# Mutating a nanobody against a bacterial clan AA aspartic protease

The target, a bacterial clan AA aspartic protease: MGLTYAEIELANAGEIYLAQRGYMIPENIKRKTVKALVDSAYMLAINEQIKDELNLLKVDEQLAELADGSKIKLEIVGPVEVRFENRRANVDAMVLPGDSEVLLGAVPLEELDVVILPSEQRLVVNPASPDIAKKSLK

The starting nanobody: QVQLVESGGGLVQVGGSLRLSCVVSGSVGSIRIQGWYRQAPGKRREMVADIFKGGILFYAGSVKGRFTISRDNAKKTSYLQMNNVKPEDTGVYYCRLISESLYWGQGTQVTVSS

Structure prediction before any mutation:
């Protein structure tokens, strides 16, 4: 079965807020377009280089185990604005070590109101509501 | 041709233990994510445990502390050690592998008897 990727744009939502409030020039907001692996099991995951490039700040930690039984701390950073086509969502991101690939997980997928088309290996905006995202109020 | 074959499923009493294995046959590219999913009747398939590149392990909250994922790269095998099983652990367990493609096993039934 083929893999589904999506082109998404990431930005520091805190900088977007500062620019909206007049404390930062909009042209100075750091943005990055990446190819993300779509995987519904996880939150947004990024790497250290993207964290640094977007000036994202730590907001939390998650303790993770390594296969050898030792433990590491993974930083949670944000808020991150994720853009896909006409959709935007603000989410936190888990920072994976090294040059790990970006994972577009269940939380951002739900917030963006997008659908995976497995036969086409594509992510698309929810065709039932193409102009406005609809979110479950679970 | 890549195939994933699970084994080790069956009937287990509440509080008991079971070990699942998944053997990868064929030529697969670099493994990016390797793990286990499960599906209970009438529910969506959910992640149980994954091994990320670099050896980082993730577990569903419902199994953390009770289940352990591991792998033996020389045998091309991953394992799910299930301890202190509960009735809600009943379901079909699938191994999954992400490399150049997404691969699924056919699944193995685990039934926890009360």
């Amino acid at each position: 079965m083929g893999l589904t990727y999506a082109e998404i744009e990431l930005a520091n939502a805190g900088e977007i807020y500062l620019a909206q409030r007049g404390y930062m020039i909009p042209e100075n907001i750091k943005r990055k377009t990446v190819k993300a692996l779509v995987d519904s099991a996880y939150m947004l995951a990024i790497n250290e280089q993207i964290k640094d490039e977007l000036n994202l700040l730590k907001v939390d930690e998650q303790l993770a185990e390594l296969a050898d039984g030792s433990k590491i701390k993974l930083e949670i950073v944000g808020p991150v604005e994720v853009r896909f086509e006409n959709r935007r969502a603000n989410v936190d991101a888990m920072v994976l070590p090294g040059d790990s690939e970006v994972l577009l997980g269940a939380v951002p997928l739900e917030e963006l109101d997008v659908v995976i088309l497995p036969s086409e290996q594509r992510l698309v905006v929810n065709p039932a509501s193409p102009d406005i995202a609809k979110k479950s109020l679970k | 041709q890549v195939q994933l074959v699970e084994s080790g499923g069956g009937l287990v009493q509440v509080g008991g233990s079971l070990r699942l294995s998944c053997v990868v046959s064929g030529s697969v590219g670099s493994i990016r994510i390797q793990g286990w999913y499960r599906q209970a009747p009438g529910k969506r398939r959910e992640m149980v445990a994954d091994i990320f590149k670099g050896g980082i392990l993730f577990y569903a909250g419902s199994v953390k502390g009770r289940f352990t994922i591991s792998r033996d790269n020389a045998k091309k095998t991953s394992y799910l050690q299930m301890n202190n099983v509960k009735p809600e652990d009943t379901g079909v367990y699938y191994c999954r592998l992400i490399s150049e493609s997404l691969y699924w096993g056919q699944g193995t039934q685990v039934t926890v008897s009360s």

In the starting model, the binder's CDR2 paired backbone to backbone with target Glu65 and Ala67 and covered a largely hydrophobic patch including target Tyr42, Leu66, Leu74 and Pro97. CDR1 and CDR3 reached toward the target's N-terminus and nearby acidic residues.

All structures and binding effects here were predicted; no binder was made or tested. Numbering is sequential along each chain and follows no antibody scheme. Each mutant was built on and compared with the template, the best binder so far.

1. Leu102Val shortened a CDR3 residue that lay against target Met1 and shared a backbone hydrogen bond with it. Once it was introduced, predicted binding became neither tighter nor weaker, and the template stayed. Valine kept the bond, which needs no particular side chain, and took over from binder Ile98 against target Leu3.

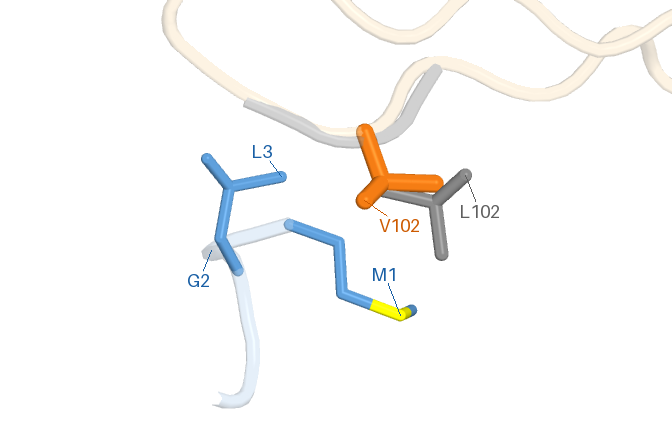
Leu102Val beside target Met1, Gly2 and Leu3, with the old side chain gray, the new one orange and target residues blue. Throughout, dashed lines are the polar contacts of just the one model drawn; the description keeps to bonds found in a majority of the models.

2. Gly55Thr/Arg96Thr/Ile98Lys changed a CDR2 glycine backbone-bonded to target Ala67, a CDR3 salt bridge to target Asp39 and a contact with target Leu3. The mutant was judged far less able to bind in the model. It could not be placed reliably on the target, leaving no contacts to single out a cause.

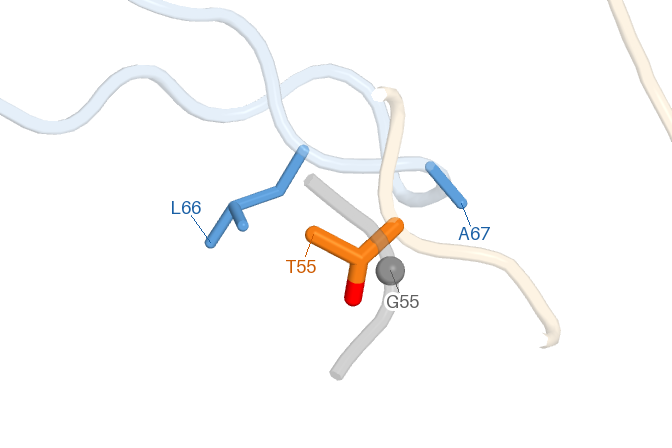
Gly55Thr laid onto the template's pose, near target Leu66 and Ala67.

3. Asp50Trp/Leu57Tyr/Ser101Tyr replaced a hydrogen-bond partner of target Tyr42, a leucine lying along target Glu65 to Ala67, and a serine grazing target Met1 and Leu3. The combination was predicted to be unfavorable for binding. Trp50 met target Ala41 and Tyr42 without the hydrogen bond, Tyr57 kept leucine's contacts, and Tyr101 reached target Met1 and Gly2. Binder Met47, Ile56 and Phe58 each lost a partner, suggesting that added bulk disturbed the fit despite gains elsewhere.

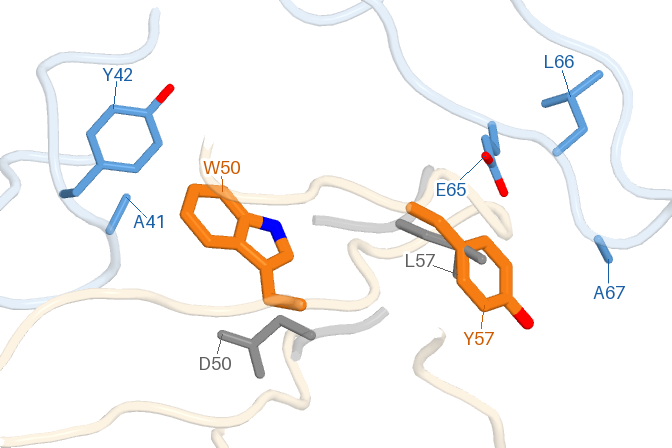
Leu57Tyr and Asp50Trp with target Ala41, Tyr42 and Glu65 to Ala67.

4. Arg32Tyr/Leu57Trp/Phe58Asn altered that leucine, a CDR1 arginine bonded to target Tyr5 and Glu101, and a ring resting on target Tyr42, Leu74 and Met94. When these entered the template, computed binding was greatly weakened. No dependable complex emerged, though losing a salt bridge and a hydrophobic ring could both have been costly.

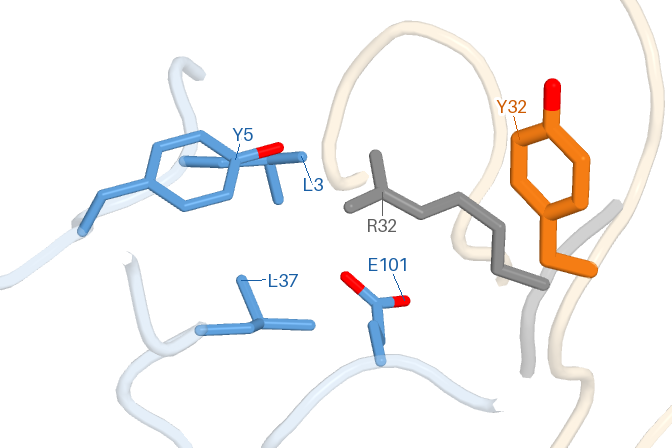
Arg32Tyr laid onto the template's pose, near target Tyr5 and Glu101.

5. Arg32Tyr/Ile56Phe/Leu57Gly changed the same arginine and leucine, plus an isoleucine nestled among target Leu66, Ile72, Leu74 and Pro97. With these in place, the nanobody became a much weaker predicted binder. Its position was uncertain; phenylalanine may have crowded the patch, or flexible glycine loosened the paired backbone.

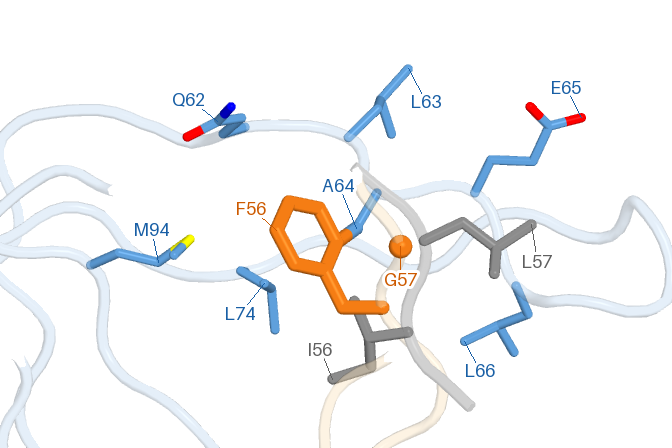
Ile56Phe and Leu57Gly with target Glu65, Leu66 and Leu74.

6. Ile33Val/Ile56Gly/Tyr59Arg removed that isoleucine's side chain and changed residues that only brushed target Asp39 and Glu65. The mutant was expected to be far less able to bind. No trustworthy pose was found, but stripping hydrophobic surface from position 56 was a plausible cause.

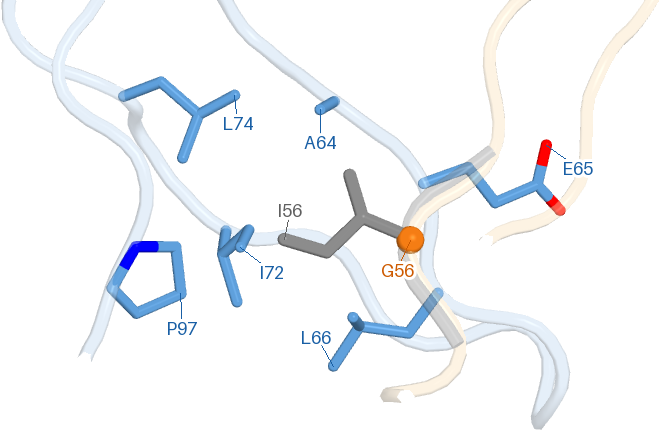
Ile56Gly laid onto the template's pose, near target Leu66, Ile72, Leu74 and Pro97.

7. Gly55Lys/Phe58Trp/Arg96Gln replaced the residues meeting target Ala67, the Tyr42 patch and Asp39, respectively. The set was computed to be strongly unfavorable for binding. Without a reliable complex, possible crowding in CDR2 could not be separated from loss of the arginine's charge.

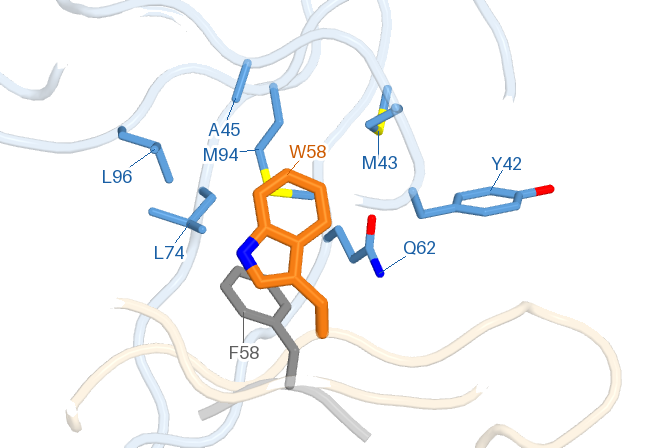
Phe58Trp with target Tyr42, Leu74, Met94 and Leu96.

8. Gly29Ser changed a CDR1 residue with no persistent target contact. When it was introduced, predicted binding was essentially unchanged, and the template stayed. Serine found no steady partner either, which probably explained the indifference.

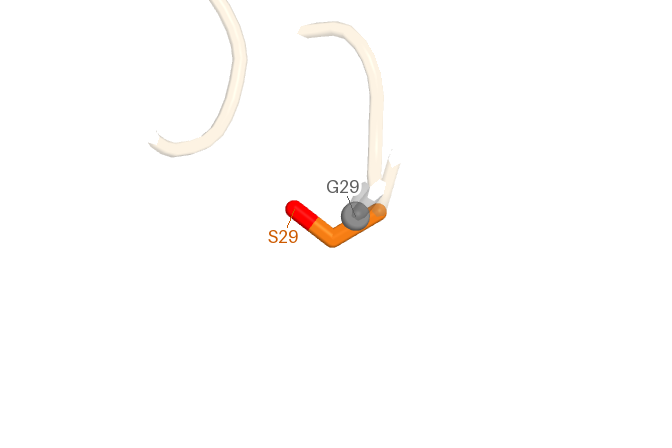
Gly29Ser, with no target residue close enough to draw.

9. Phe52Tyr/Gly55Asp/Ile56Tyr altered a ring against target Tyr42, Leu96 and Leu103, the glycine paired with target Ala67, and the neighboring isoleucine on the hydrophobic patch. Once mutated, the nanobody became a weaker binder in the model. Both tyrosines found hydrophobic partners and Asp55 kept the backbone bond. However, binder positions 50 and 52 both let go of target Tyr42, a possible reason for the decline.

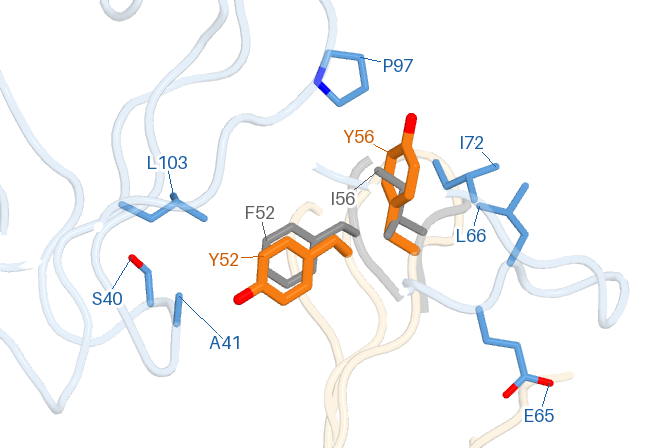
Ile56Tyr and Phe52Tyr with target Ala41, Leu66, Ile72, Pro97 and Leu103.

10. Leu57Arg/Phe58Asn/Ser101Asp changed residues along the target's Glu65 strand, on its Tyr42 patch and beside its N-terminus. The mutant was predicted to be far less able to bind. Its placement was unresolved, as with mutant 4, which also put a small polar amide at position 58, although neither isolated that mutation.

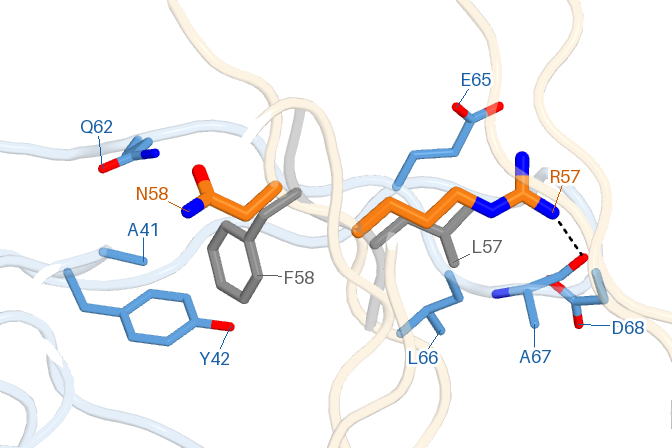
Leu57Arg and Phe58Asn with target Tyr42 and Glu65 to Asp68.

11. Arg32Tyr/Asp50Ile/Ser101Tyr replaced the side chains bonded to target Tyr5, Glu101 and Tyr42, along with the serine near target Met1. Together they were highly unfavorable for modelled binding. No convincing arrangement emerged, so the loss of polar bonds remained a tentative explanation.

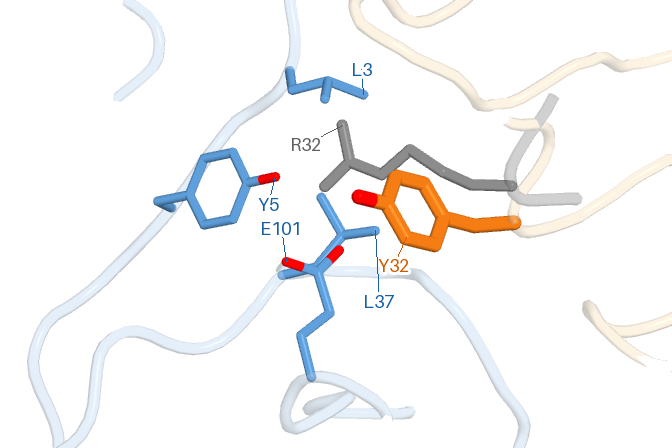
Arg32Tyr with target Leu3, Tyr5, Leu37 and Glu101.

12. Arg96Asp/Ile98Phe/Ser101Arg changed CDR3 where it bridged to target Asp39, leaned on Leu3 and grazed Met1. When these entered the template, predicted binding fell sharply. The pose was uncertain, but an aspartate facing target Asp39 might have been repelled.

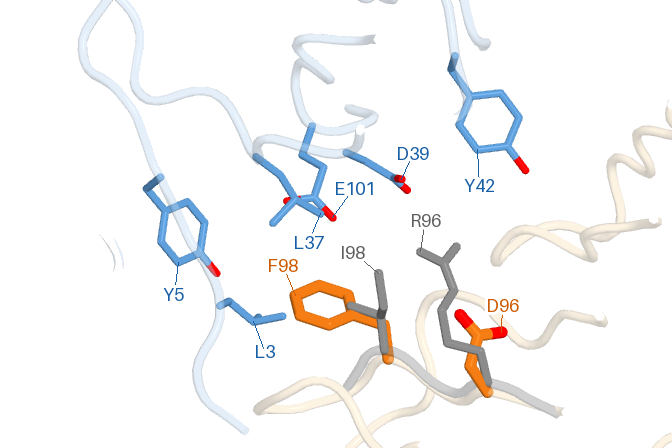
Ile98Phe and Arg96Asp laid onto the template's pose, near target Leu3, Tyr5 and Asp39.

13. Ser101Gln lengthened the residue skimming target Met1 and Leu3. With it, the nanobody became neither a tighter nor a weaker predicted binder, so the starting design remained the template. Despite some added packing elsewhere, glutamine stayed at the margin, where it probably mattered little.

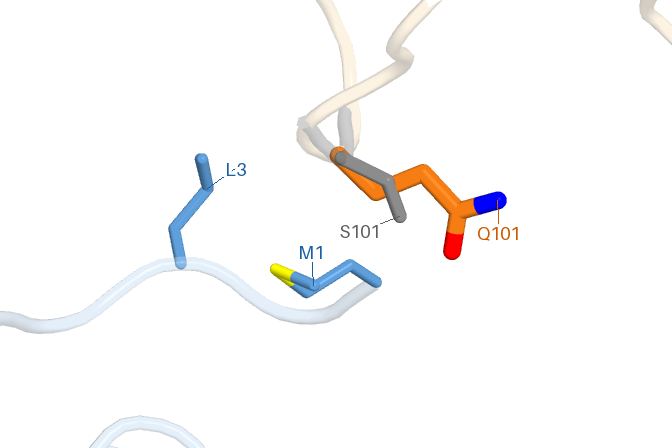
Ser101Gln with target Met1 and Leu3.

14. Leu57Ile changed the residue that was backbone-bonded to target Glu65 and lay along Glu65 to Ala67. The mutant was predicted to be better able to bind and became the template. Isoleucine kept those contacts while binder Ile56 lost target Leu66, so contacts did not explain the gain. Beta-branched residues favor extended backbones, which may have steadied the pairing.

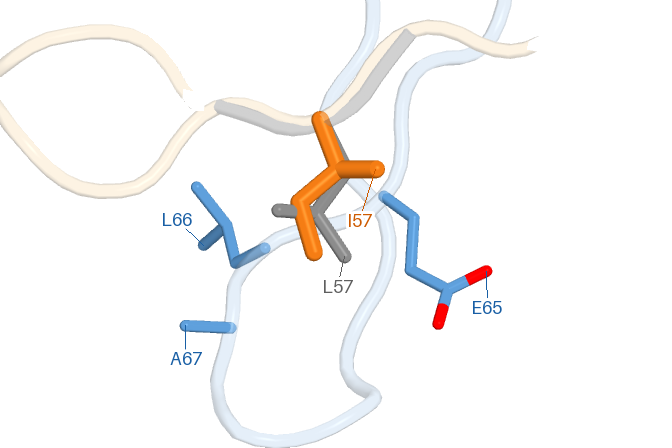
Leu57Ile with target Glu65, Leu66 and Ala67.

15. Lys53Arg exchanged positive side chains at a CDR2 position lacking a stable target contact. It was computed to be unfavorable for binding and was not kept. Arginine also found no lasting partner, leaving the loss unexplained.

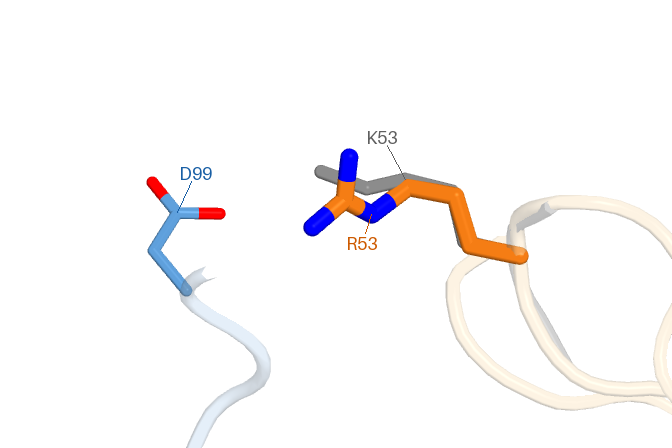
Lys53Arg with target Asp99.

16. Phe52Leu/Lys53Arg/Gly54Tyr changed the ring on the target's Tyr42 patch, the unengaged lysine and a glycine just reaching target Leu66. When they were introduced, predicted binding improved, and all three were carried forward. Leu52 rested on target Tyr42 and Leu96, Arg53 formed a salt bridge with target Asp99, and Tyr54 lay on target Pro97 while hydrogen-bonding to the same aspartate. Since arginine alone had fared worse, its new neighbors probably helped position it.

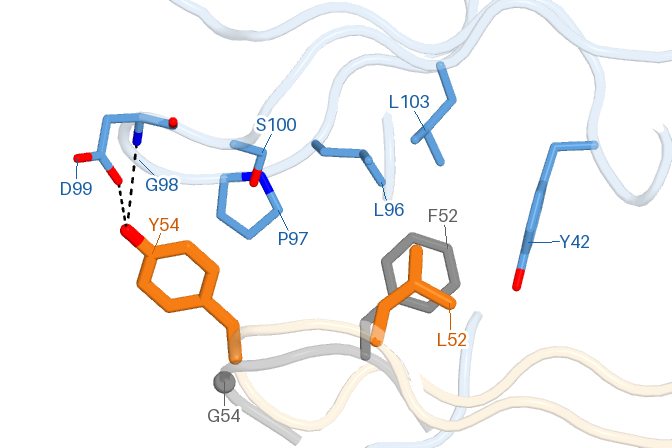
Phe52Leu and Gly54Tyr with target Tyr42, Leu96, Pro97 and Asp99.

17. Gln34Thr/Arg96Ile/Ile98Lys changed a CDR1 residue without steady contacts, the arginine bridging to target Asp39, and an isoleucine then touching target Leu3 and Leu37. Once they were introduced, the nanobody became a tighter predicted binder and the new template. Its pose shifted: Thr34 remained unengaged, Ile96 grazed target Leu3, and Lys98 hydrogen-bonded to target Tyr5. Binder Arg32 lost its bonds and Leu52 left target Tyr42, but framework Tyr37, Arg44 and Arg45 gained target Leu3, Pro118 and Met1, respectively. This framework packing may have outweighed the lost salt bridges.

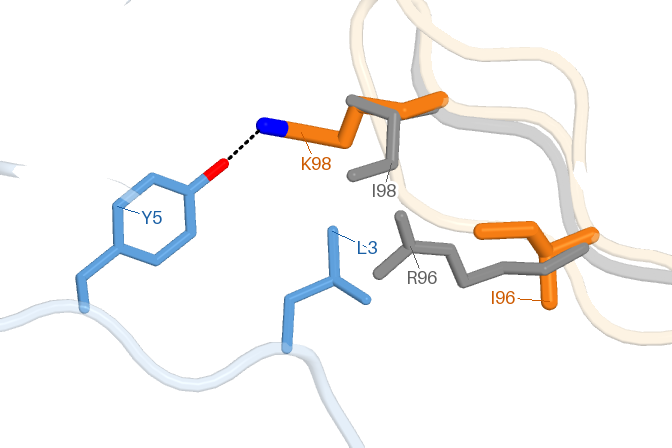
Ile98Lys and Arg96Ile near target Leu3 and Tyr5, with the old binder laid onto the new pose.

Mutant 17 was the best overall, predicted to bind far better than the starting nanobody. It carried Gln34Thr/Phe52Leu/Lys53Arg/Gly54Tyr/Leu57Ile/Arg96Ile/Ile98Lys.

Its sequence: QVQLVESGGGLVQVGGSLRLSCVVSGSVGSIRITGWYRQAPGKRREMVADILRYGIIFYAGSVKGRFTISRDNAKKTSYLQMNNVKPEDTGVYYCILKSESLYWGQGTQVTVSS

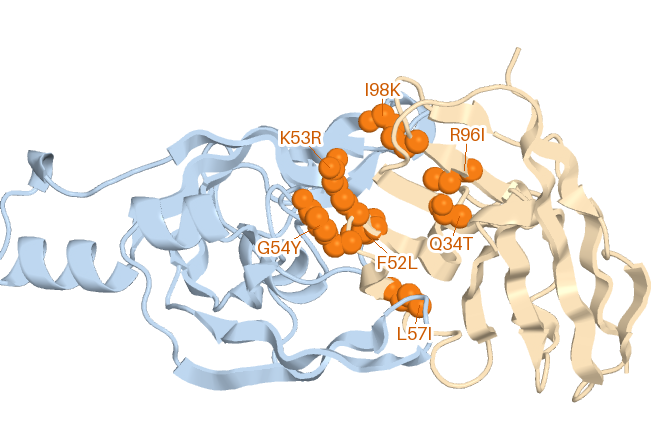
The final complex, with the target pale blue, the binder pale orange and side chains differing from the start as orange spheres.

The predictions favored a binder anchored by CDR2, with Gly55 and a beta-branched Ile57 pairing with the backbone of target Ala67 and Glu65. Hydrophobic Leu52, Ile56 and Phe58 covered target Tyr42, Leu66, Pro97 and Leu103, while Asp50 supplied a hydrogen bond to that tyrosine. A positive Arg53 and an aromatic, hydrogen-bonding Tyr54, introduced together with Leu52, suited the target loop around Asp99. Toward the target's N-terminus, the favored arrangement combined a hydrogen bond from Lys98 with packing by Leu102 and framework Tyr37, Arg45 and Trp104.

The predictions disfavored Lys53Arg alone and every combination that replaced binder Asp50, Gly55, Ile56 or Phe58 or included Arg32Tyr, although none of these other positions was mutated singly. The original salt bridges from Arg32 and Arg96 were dispensable in the shifted pose, whereas CDR2's backbone pairing and hydrophobic cover persisted through every predicted improvement.